Mutating an antibody Fv against a Flavobacterium DUF4406 protein

The target was a DUF4406 domain-containing protein from Flavobacterium, possibly just one domain of it: MKSEKKNIYIIGDIPSILDDKTFEKFNNAELNMISKGFRVFNPLSDVNVNTRKLDNEMKIKNIQNLFKSDAIYLLPCAEINQNNLELKISILLDLLVVHGLDLSIEKSKKRKVK

The starting binder was an antibody Fv: VH: QVQLVQSGAELKKPGASVKLSCKASGYTITDYAMSWVKQATGQGLEWIGEIAPGKGDTYYNEKFKGRATLTADKSTSTAYMELRSLRSEDSAVYFCARAGSGGSMDIWGTGTTVTVSS VL: DIQMTQSPSSLSASVGDRVTITCKASDHIYRRLAWYQQKPGQAPRLLISGASRLATGVPSRFSGSGTGKDYTLTISSLQPEDFATYYCQQLLSDPFTFGGGTKVEIK

Folding the sequences together gives this model.
């Protein structure tokens, strides 16, 4: 049996001033999801670690990648409120939500935000 | 057309300073960092540092810190690298390059040859 | 500093061969890696960003892969114009160090 890799998009809080901890959270999530067999879209991957600027071109690319995704990964230590645009789009697209490693892929299911 | 035009070759004595220029055209210089790379003859590439011309923030390889100074003039769209206390091992081609996606260098200047000889 | 160990340092191959070049980082770089091509007397040219993303105008015979510390540039069918030296660069942590280079010679 051959299984296609699923595309997963990492969602978390991205503050206006990017710090080392934010890069670390997204990078660790990416490495973790790759180890679980996903193809990963990390929204900070195009950001220069020195200039730390998430410009509009990058934001547009991130939305395009979200449209290519089968699932989202919500960062385990983040509170994602209703103002997160990427989360709103994922709800409209009815994407599968993966949250936390303890909720293994076999138990994953779609999640709607009320 | 995006271009980086670098200043002409330099011949210097040990202990002198050199200031290299890199004129950008075809894009807004404040939208991208500018990186500087050294390549000695027949050798690999070595990252010197970069400048974000908008705020003027600078980042240096520690190997060059204290001798290299990166600046930019937004009004002329020109970045500069000054290297002080020149030594024979500073003889190299020096490139400027625009830092694009993820910091990768998507546009390169043609390089400036610096020769340091006694 | 993160060191990039590139191998091989040189290779000879025939037109049409599949060529593989590797870079190993001394620490995880989270796919923050670029590949460059440099021909004699020229500036480097960006081939790949983000470990696998082909730069504009680069032929599709070039591809990149890898994760963690281990990254690979592949030329699926070597062409005469691919005679050059290839460099990887990590972009996780300054100084943004390069690999030592791989010179590809056409037989």
């Amino acid at each position: 049996m051959k299984s296609e890799k699923k595309n997963i998009y990492i969602i978390g809080d991205i503050p206006s001033i990017l710090d080392d901890k934010t890069f670390e959270k997204f990078n660790n999530a990416e490495l973790n999801m790759i180890s679980k067999g996903f193809r990963v879209f990390n929204p900070l991957s195009d950001v220069n670690v020195n200039t730390r600027k998430l410009d509009n071109e990058m934001k547009i690319k991130n939305i395009q990648n979200l449209f290519k995704s089968d699932a989202i990964y919500l960062l385990p230590c983040a509170e994602i409120n209703q103002n997160n645009l990427e989360l709103k789009i994922s709800i409209l697209l009815d994407l599968l939500v993966v949250h936390g490693l303890d909720l293994s892929i076999e138990k994953s299911k779609k999640r709607k935000v009320k | 057309q995006v271009q980086l035009v670098q200043s002409g070759a330099e011949l210097k004595k040990p202990g002198a300073s050199v200031k290299l220029s890199c004129k950008a055209s075809g894009y807004t210089i404040t939208d991208y960092a500018m990186s500087w790379v050294k390549q000695a003859t027949g050798q690999g590439l070595e990252w010197i540092g970069e400048i974000a011309p908008g705020k003027g923030d600078t980042y240096y390889n520690e190997k060059f810190k204290g001798r290299a100074t990166l600046t930019a003039d937004k009004s002329t769209s020109t970045a500069y690298m000054e290297l002080r206390s020149l030594r024979s091992e500073d003889s190299a081609v020096y490139f400027c390059a625009r830092a694009g996606s993820g910091g990768s260098m998507d546009i390169w200047g043609t390089g400036t040859t610096v020769t340091v000889s006694s | 500093d993160i060191q990039m160990t590139q191998s091989p340092s040189s290779l000879s191959a025939s037109v049409g061969d599949r060529v593989t070049i590797t870079c190993k980082a001394s620490d995880h770089i989270y796919r923050r890696l670029a590949w460059y091509q440099q021909k004699p007397g020229q500036a480097p040219r960006l081939l790949i960003s983000g470990a696998s993303r082909l730069a504009t105008g680069v032929p599709s015979r070039f591809s990149g892969s890898g994760t963690g510390k281990d990254y690979t540039l592949t030329i699926s069918s070597l062409q005469p114009e691919d005679f050059a030296t290839y460099y990887c660069q990590q972009l996780l942590s300054d100084p943004f160090t390069f690999g030592g280079g791989t010179k590809v010679e056409i037989k």

Binder residues carry the prefix H: (heavy chain) or L: (light chain), and unprefixed residues belong to the target. Numbering is sequential along each chain, not by an antibody scheme. All structures and binding effects here were computed, and none was measured.

The site combined a largely polar loop, Leu44 to Lys53, with a helical surface bearing Asn27, Leu31 and Ile34. The heavy chain met the loop, while the light chain spanned both regions. Each step mutated the reference, meaning the best design so far, and was compared with it.

Step 1 paired H:G102H with L:L92W. In CDR-H3, H:Gly102 made a backbone-to-backbone hydrogen bond with Asp46, while L:Leu92 in CDR-L3 grazed Asn27 and Val49. Predicted affinity fell far below that of the reference, and no reliable binding mode emerged. Both mutations added bulk and may have crowded the target, but their effects could not be separated.

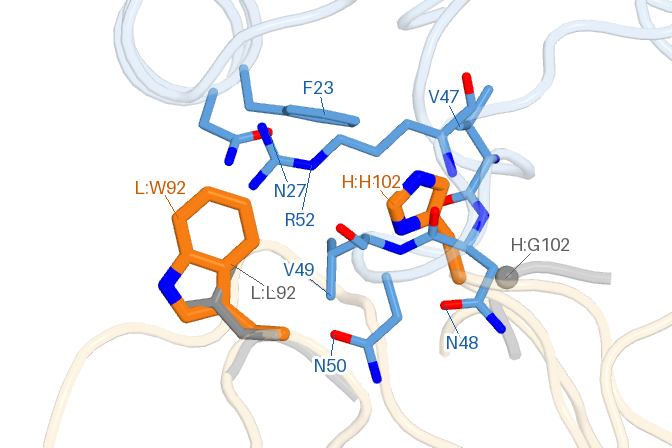
H:G102H and L:L92W overlaid on the earlier pose near Asn27, Asn48 and Val49, with old side chains gray, new ones orange and target residues blue. Each close-up shows one of several predicted models, with close polar atoms joined by dashes; the text follows the consensus of the predictions, so the two can differ.

Step 2 made H:S101Y and H:G103P in CDR-H3. H:Ser101 hydrogen-bonded to Asp46, and H:Gly103 lay lightly against Asn48. Predicted affinity for this variant went down sharply, and its placement was uncertain. Tyrosine carries its hydroxyl much farther out than serine, and proline restricts the backbone, so either could have disturbed the fit.

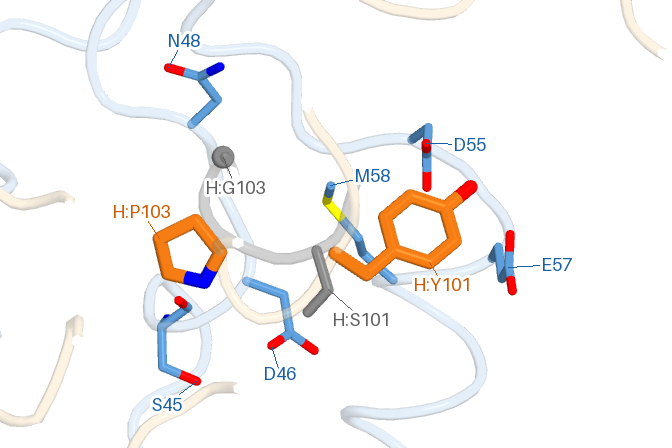
H:S101Y and H:G103P overlaid on the earlier pose near Asp46 and Asn48.

Step 3 tried H:G103S alone, at the glycine beside Asn48. Given this mutation, the model expected greatly diminished binding and could not settle on a pose. Since even a small side chain was costly, the position probably needed glycine's compactness or its unusual backbone freedom.

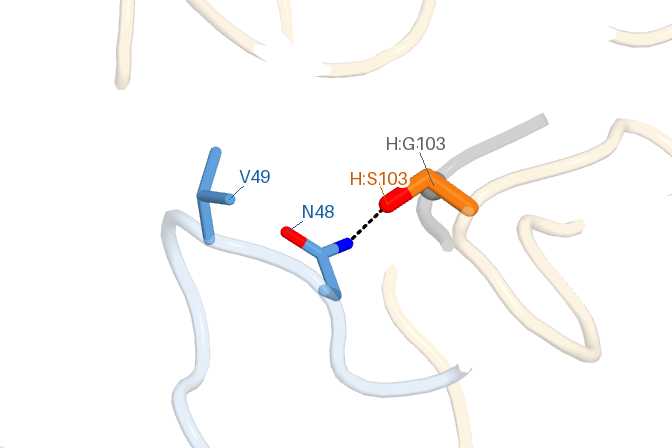
H:G103S with Asn48 and Val49.

Step 4 introduced H:S101R and H:G103D, replacing the serine bonded to Asp46 and the glycine next to Asn48. With these swapped in, the Fv ended up a much weaker predicted binder, lacking a dependable pose. Arginine could in principle pair with Asp46, but losing H:Gly103 may have masked any benefit.

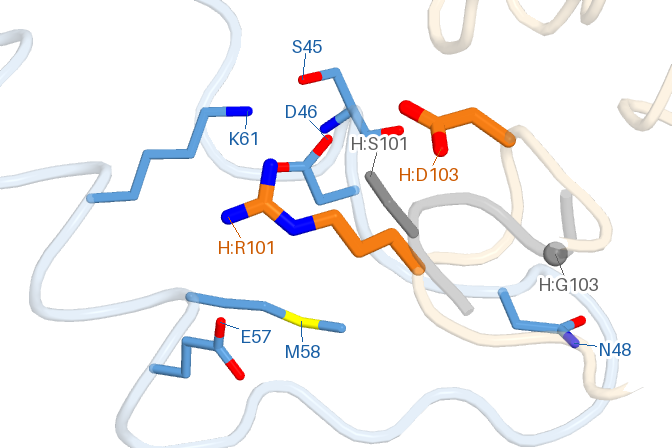
H:S101R and H:G103D overlaid on the earlier pose near Asp46, Asn48 and Lys61.

Step 5 combined H:Y59L and L:L91G. H:Tyr59 in CDR-H2 rested against Asn50 and hydrogen-bonded to its backbone, while L:Leu91 in CDR-L3 just reached Val49. Computed affinity decreased greatly relative to the reference, and the contacts could not be assigned. Leucine lacks tyrosine's hydroxyl, and glycine may have left a cavity, so either mutation could have been responsible.

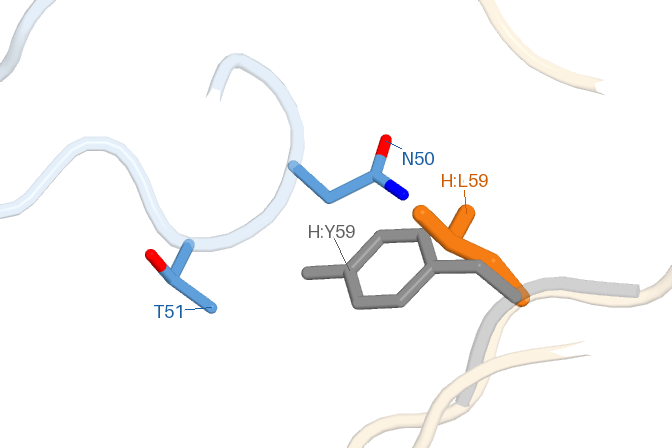
H:Y59L overlaid on the earlier pose beside Asn50 and Thr51.

Step 6 made H:E50G and H:G103A. H:Glu50 in CDR-H2 hydrogen-bonded to Asn48 and Asn50 and packed against the latter, while H:Gly103 bordered Asn48. Predicted affinity dropped steeply, with no trustworthy complex. A carboxylate is a good acceptor for asparagine amides, so removing it plausibly hurt, although the change at H:103 might have sufficed.

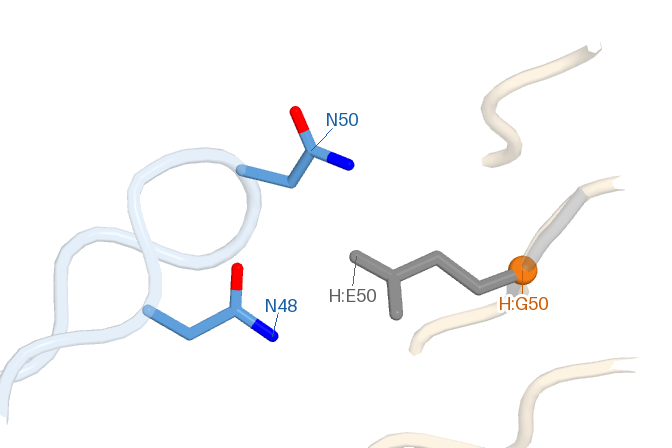
H:E50G overlaid on the earlier pose beside Asn48 and Asn50.

Step 7 joined H:A99T to L:L91I. H:Ala99 in CDR-H3 had only marginal contact with Asn48, as L:Leu91 did with Val49. The model expected severely diminished binding and left the pose unresolved. Both new side chains branch close to the backbone and might have distorted their loops, but the faint original contacts did not explain the loss.

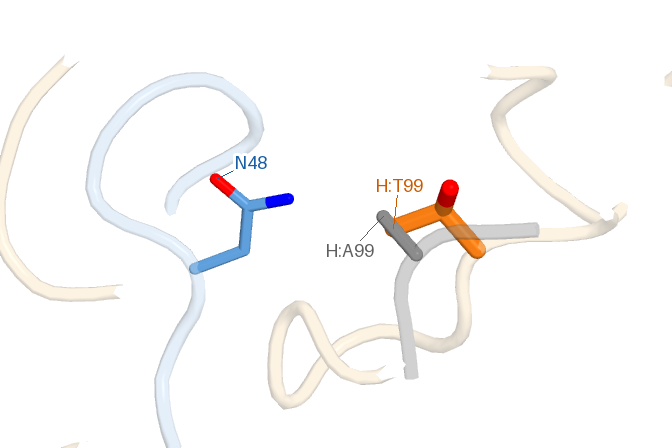
H:A99T with Asn48.

Step 8 made L:D94N in CDR-L3, where the aspartate brushed Asn50. With asparagine swapped in, the Fv was predicted to be a stronger binder and became the reference. L:Asn94 now hydrogen-bonded to Asn50. An amide keeps aspartate's size but can donate as well as accept hydrogen bonds. Shedding the charge may also have helped, since the acidic H:Glu50 engaged the same target residue.

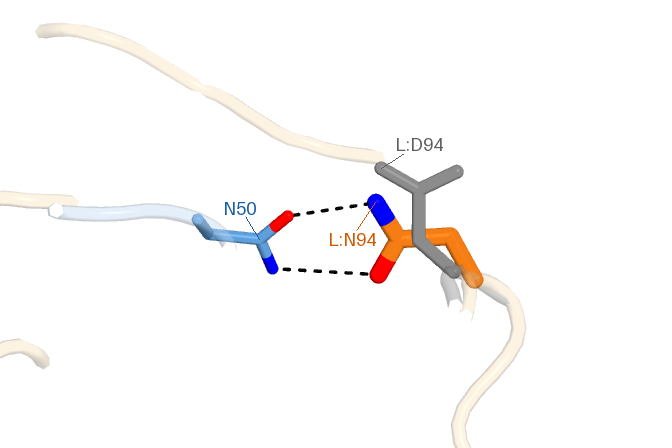
L:D94N with Asn50.

Step 9 paired H:A33S with H:G54E. H:Ala33 in CDR-H1 skimmed Asn48 and Thr51, and H:Gly54 in CDR-H2 had no persistent target contact. Computed affinity increased relative to the reference, and both mutations were carried forward. H:Glu54 formed a salt bridge with Lys53, while H:Ser33 kept the alanine's light contacts. Elsewhere, L:Tyr30 regained a hydrogen bond to Asn28 seen in the starting design. The charge pair was the likeliest contributor, though neither mutation was tested alone.

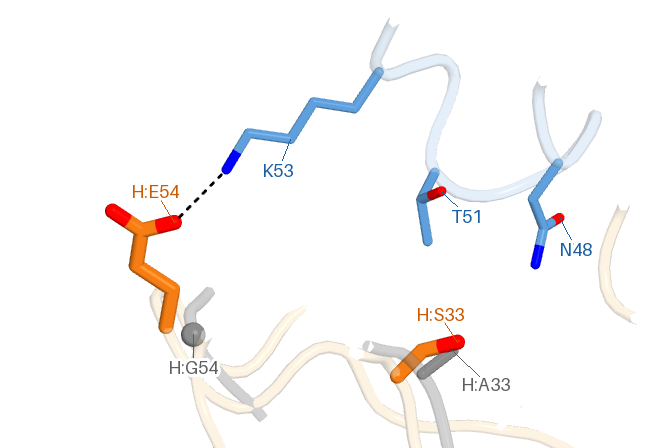
H:A33S and H:G54E with Asn48, Thr51 and Lys53.

Step 10 tried H:I29F in CDR-H1, where the isoleucine made no lasting contact with the target. Predicted affinity stayed about the same, and the reference was kept. The phenylalanine did not engage the target either, which probably explained why the exchange mattered so little.

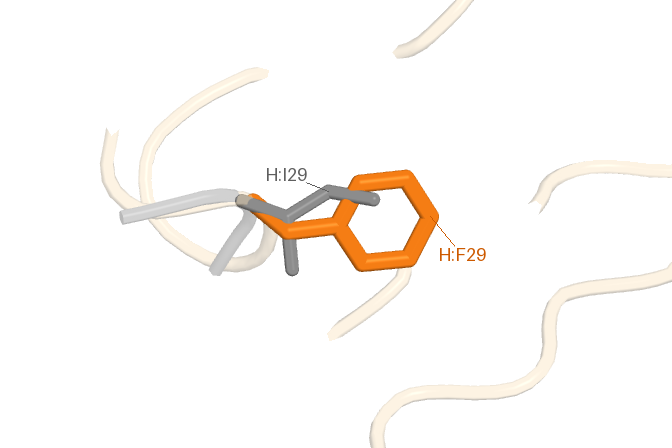
H:I29F, with no target residue close enough to be drawn.

Step 11 made H:G103E, again replacing the glycine that grazed Asn48. The model expected binding to be much diminished. The glutamate packed against Asn48, but H:Ser101 lost its hydrogen bond to Asp46. A side chain here apparently shifted CDR-H3, consistent with the earlier variants at this position. Adding a contact can cost a more useful one nearby.

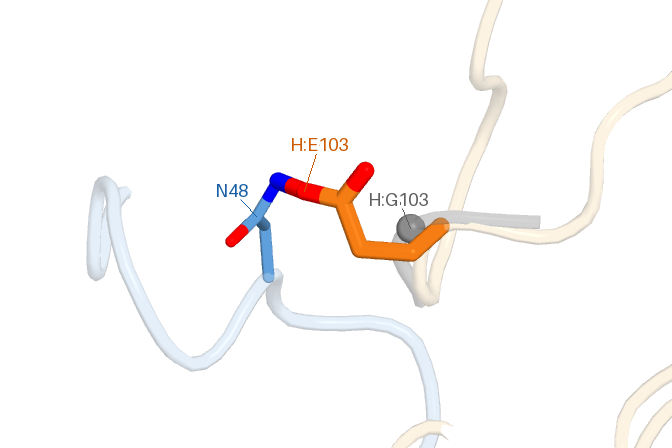
H:G103E with Asn48.

Step 12 combined L:R32F with L:L91I. L:Arg32 in CDR-L1 hydrogen-bonded to the backbone of Leu44 and Val47 and lay against Val49, which L:Leu91 touched lightly. The Fv ended up a far weaker predicted binder, with no well-defined placement. Phenylalanine cannot donate hydrogen bonds to backbone carbonyls, but L:L91I had also been part of the loss in step 7 and could have contributed.

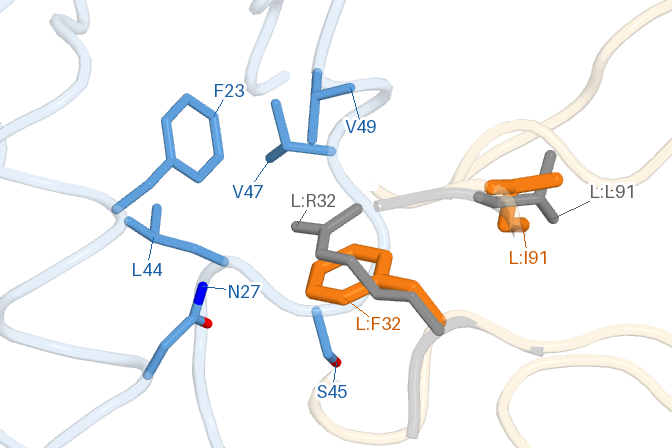
L:R32F and L:L91I overlaid on the earlier pose near Leu44, Val47 and Val49.

Step 13 introduced H:E50Y and L:N94I. Both original residues hydrogen-bonded to Asn50, and H:Glu50 also bonded to Asn48. Modelled affinity decreased heavily against the reference, and no convincing pose remained. A bulky ring and a nonpolar side chain probably suited these asparagines poorly, though the share of each was unknown.

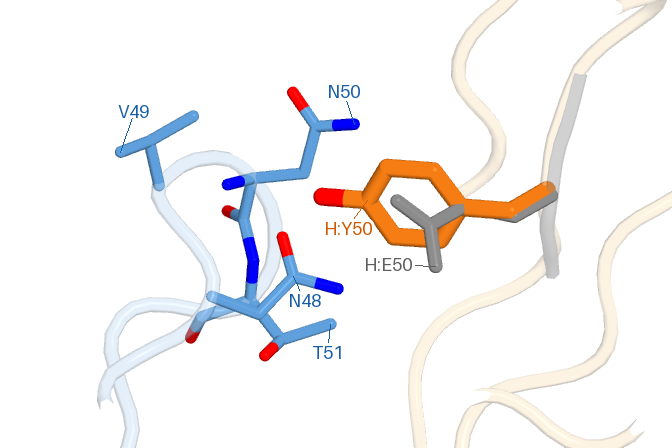
H:E50Y overlaid on the earlier pose near Asn48, Val49 and Asn50.

Step 14 made H:E54L and L:R32K. H:Glu54 paired with Lys53, and L:Arg32 held the backbone of Leu44 and Val47. Predicted affinity went down a long way, leaving the binding mode unclear. Leucine could not keep the salt bridge. Lysine preserved the positive charge but lacked arginine's broad, flat array of donors, so both mutations may have mattered.

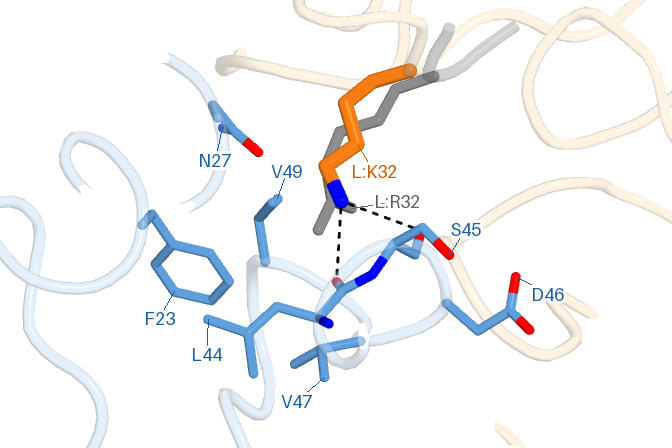
L:R32K with Leu44, Val47 and Val49.

Step 15 tested L:N94H, replacing the asparagine bonded to Asn50. The model expected markedly poorer binding and could not place the Fv reliably. Histidine can also form hydrogen bonds, but its larger ring may not have matched the spacing. Among the residues tried here, the predictions favored a small, neutral amide.

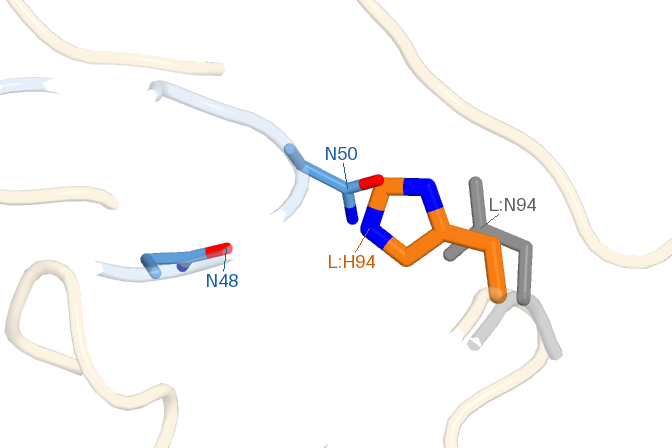
L:N94H overlaid on the earlier pose beside Asn48 and Asn50.

Step 16 combined the reversion H:S33A with L:L92A. H:Ser33 lightly touched Asn48 and Thr51, and L:Leu92 grazed Asn27 and Val49. With both alanines in, the Fv ended up a stronger predicted binder and became the reference. H:Ala33 kept only a faint contact with Thr51, and L:Ala92 with Val49. L:Asn94 now packed against Asn50 and L:Phe96 against Asn48, while H:Glu50 stopped packing on Asn50 and L:Tyr30 lost its bond to Asn28. Smaller side chains may have let CDR-L3 settle closer to the target loop, but neither mutation could be credited alone.

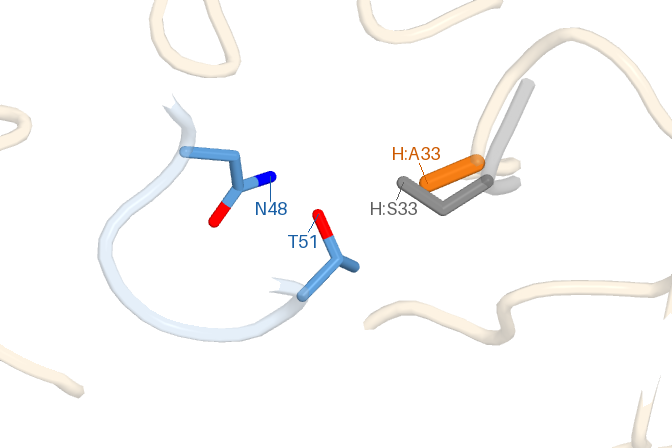
H:S33A with Asn48 and Thr51.

Step 17 made L:R32E. The arginine bonded to the backbone of Leu44 and Val47 and packed against Ser45 and Val49. Computed affinity fell far below the reference, with no credible pose. Glutamate offers acceptors where backbone carbonyls need donors. This single mutation, together with the phenylalanine and lysine variants, suggested that arginine's particular chemistry was needed.

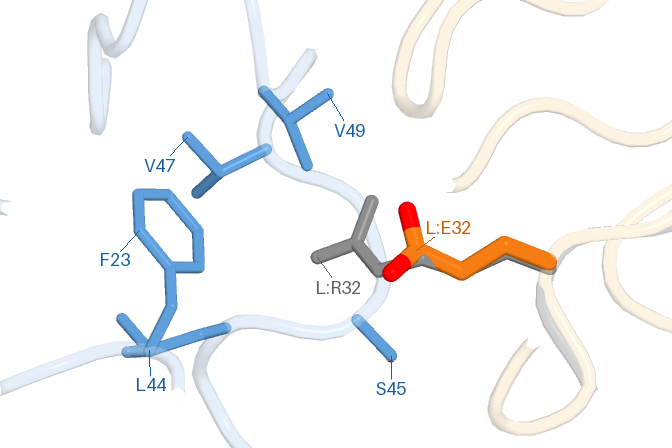
L:R32E overlaid on the earlier pose near Leu44, Ser45, Val47 and Val49.

Step 18 paired H:G102L with L:Y30K. H:Gly102 made the backbone hydrogen bond to Asp46, and L:Tyr30 in CDR-L1 lay against Asn27 and Leu31. Predicted affinity dropped sharply, and the complex was poorly defined. Leucine may have obstructed the close backbone approach, as histidine might have in step 1, while lysine removed an aromatic face from the helix. Either could account for the loss.

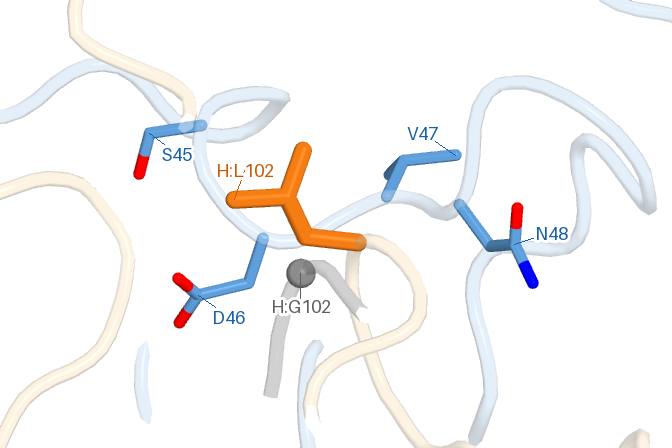
H:G102L with Ser45, Asp46, Val47 and Asn48.

The best design overall came from step 16 and differed from the start by H:G54E, L:L92A and L:D94N. It was predicted to bind far better than the starting Fv, with a confidently modelled interface.

Its sequence was: VH: QVQLVQSGAELKKPGASVKLSCKASGYTITDYAMSWVKQATGQGLEWIGEIAPEKGDTYYNEKFKGRATLTADKSTSTAYMELRSLRSEDSAVYFCARAGSGGSMDIWGTGTTVTVSS VL: DIQMTQSPSSLSASVGDRVTITCKASDHIYRRLAWYQQKPGQAPRLLISGASRLATGVPSRFSGSGTGKDYTLTISSLQPEDFATYYCQQLASNPFTFGGGTKVEIK

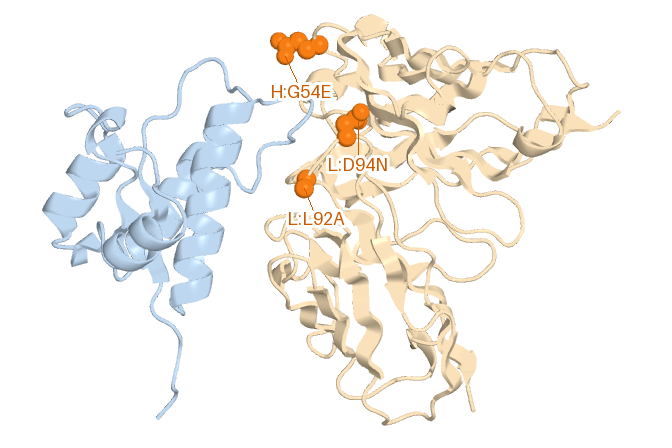
The whole final complex, with the target pale blue, the binder pale orange and the side chains that differ from the start as orange spheres.

Against this target, the predictions favored a close polar fit to the loop. L:Arg32 supplied donors for the backbone of Leu44 and Val47. Asp46 was held by the hydroxyl of H:Ser101, the backbone of H:Gly102 and a salt bridge from L:Arg53. Around Asn48 and Asn50, the preferred set was an acid at H:50, tyrosine at H:59 and a neutral amide at L:94, with L:Phe96 providing aromatic packing. An acid at H:54 complemented Lys53, and the best design had alanine at L:92.

On the helical surface, L:His28 and L:Tyr30 covered Leu31, and the framework residue L:Thr67 met Ile34. L:Arg31 paired with Glu30 and bonded to the backbone of Val40. None of these positions was tested alone, so their importance was less certain.

The predictions argued most clearly against replacing H:Gly103, reversing the charge at L:32 or putting histidine at L:94. Bulk at H:101 or H:102 and changes to H:Glu50, H:Tyr59 or L:Leu91 also looked unfavorable, though only in paired mutations. Overall, the modelled gains came from keeping the existing hydrogen bonds to the loop and adjusting the residues around them.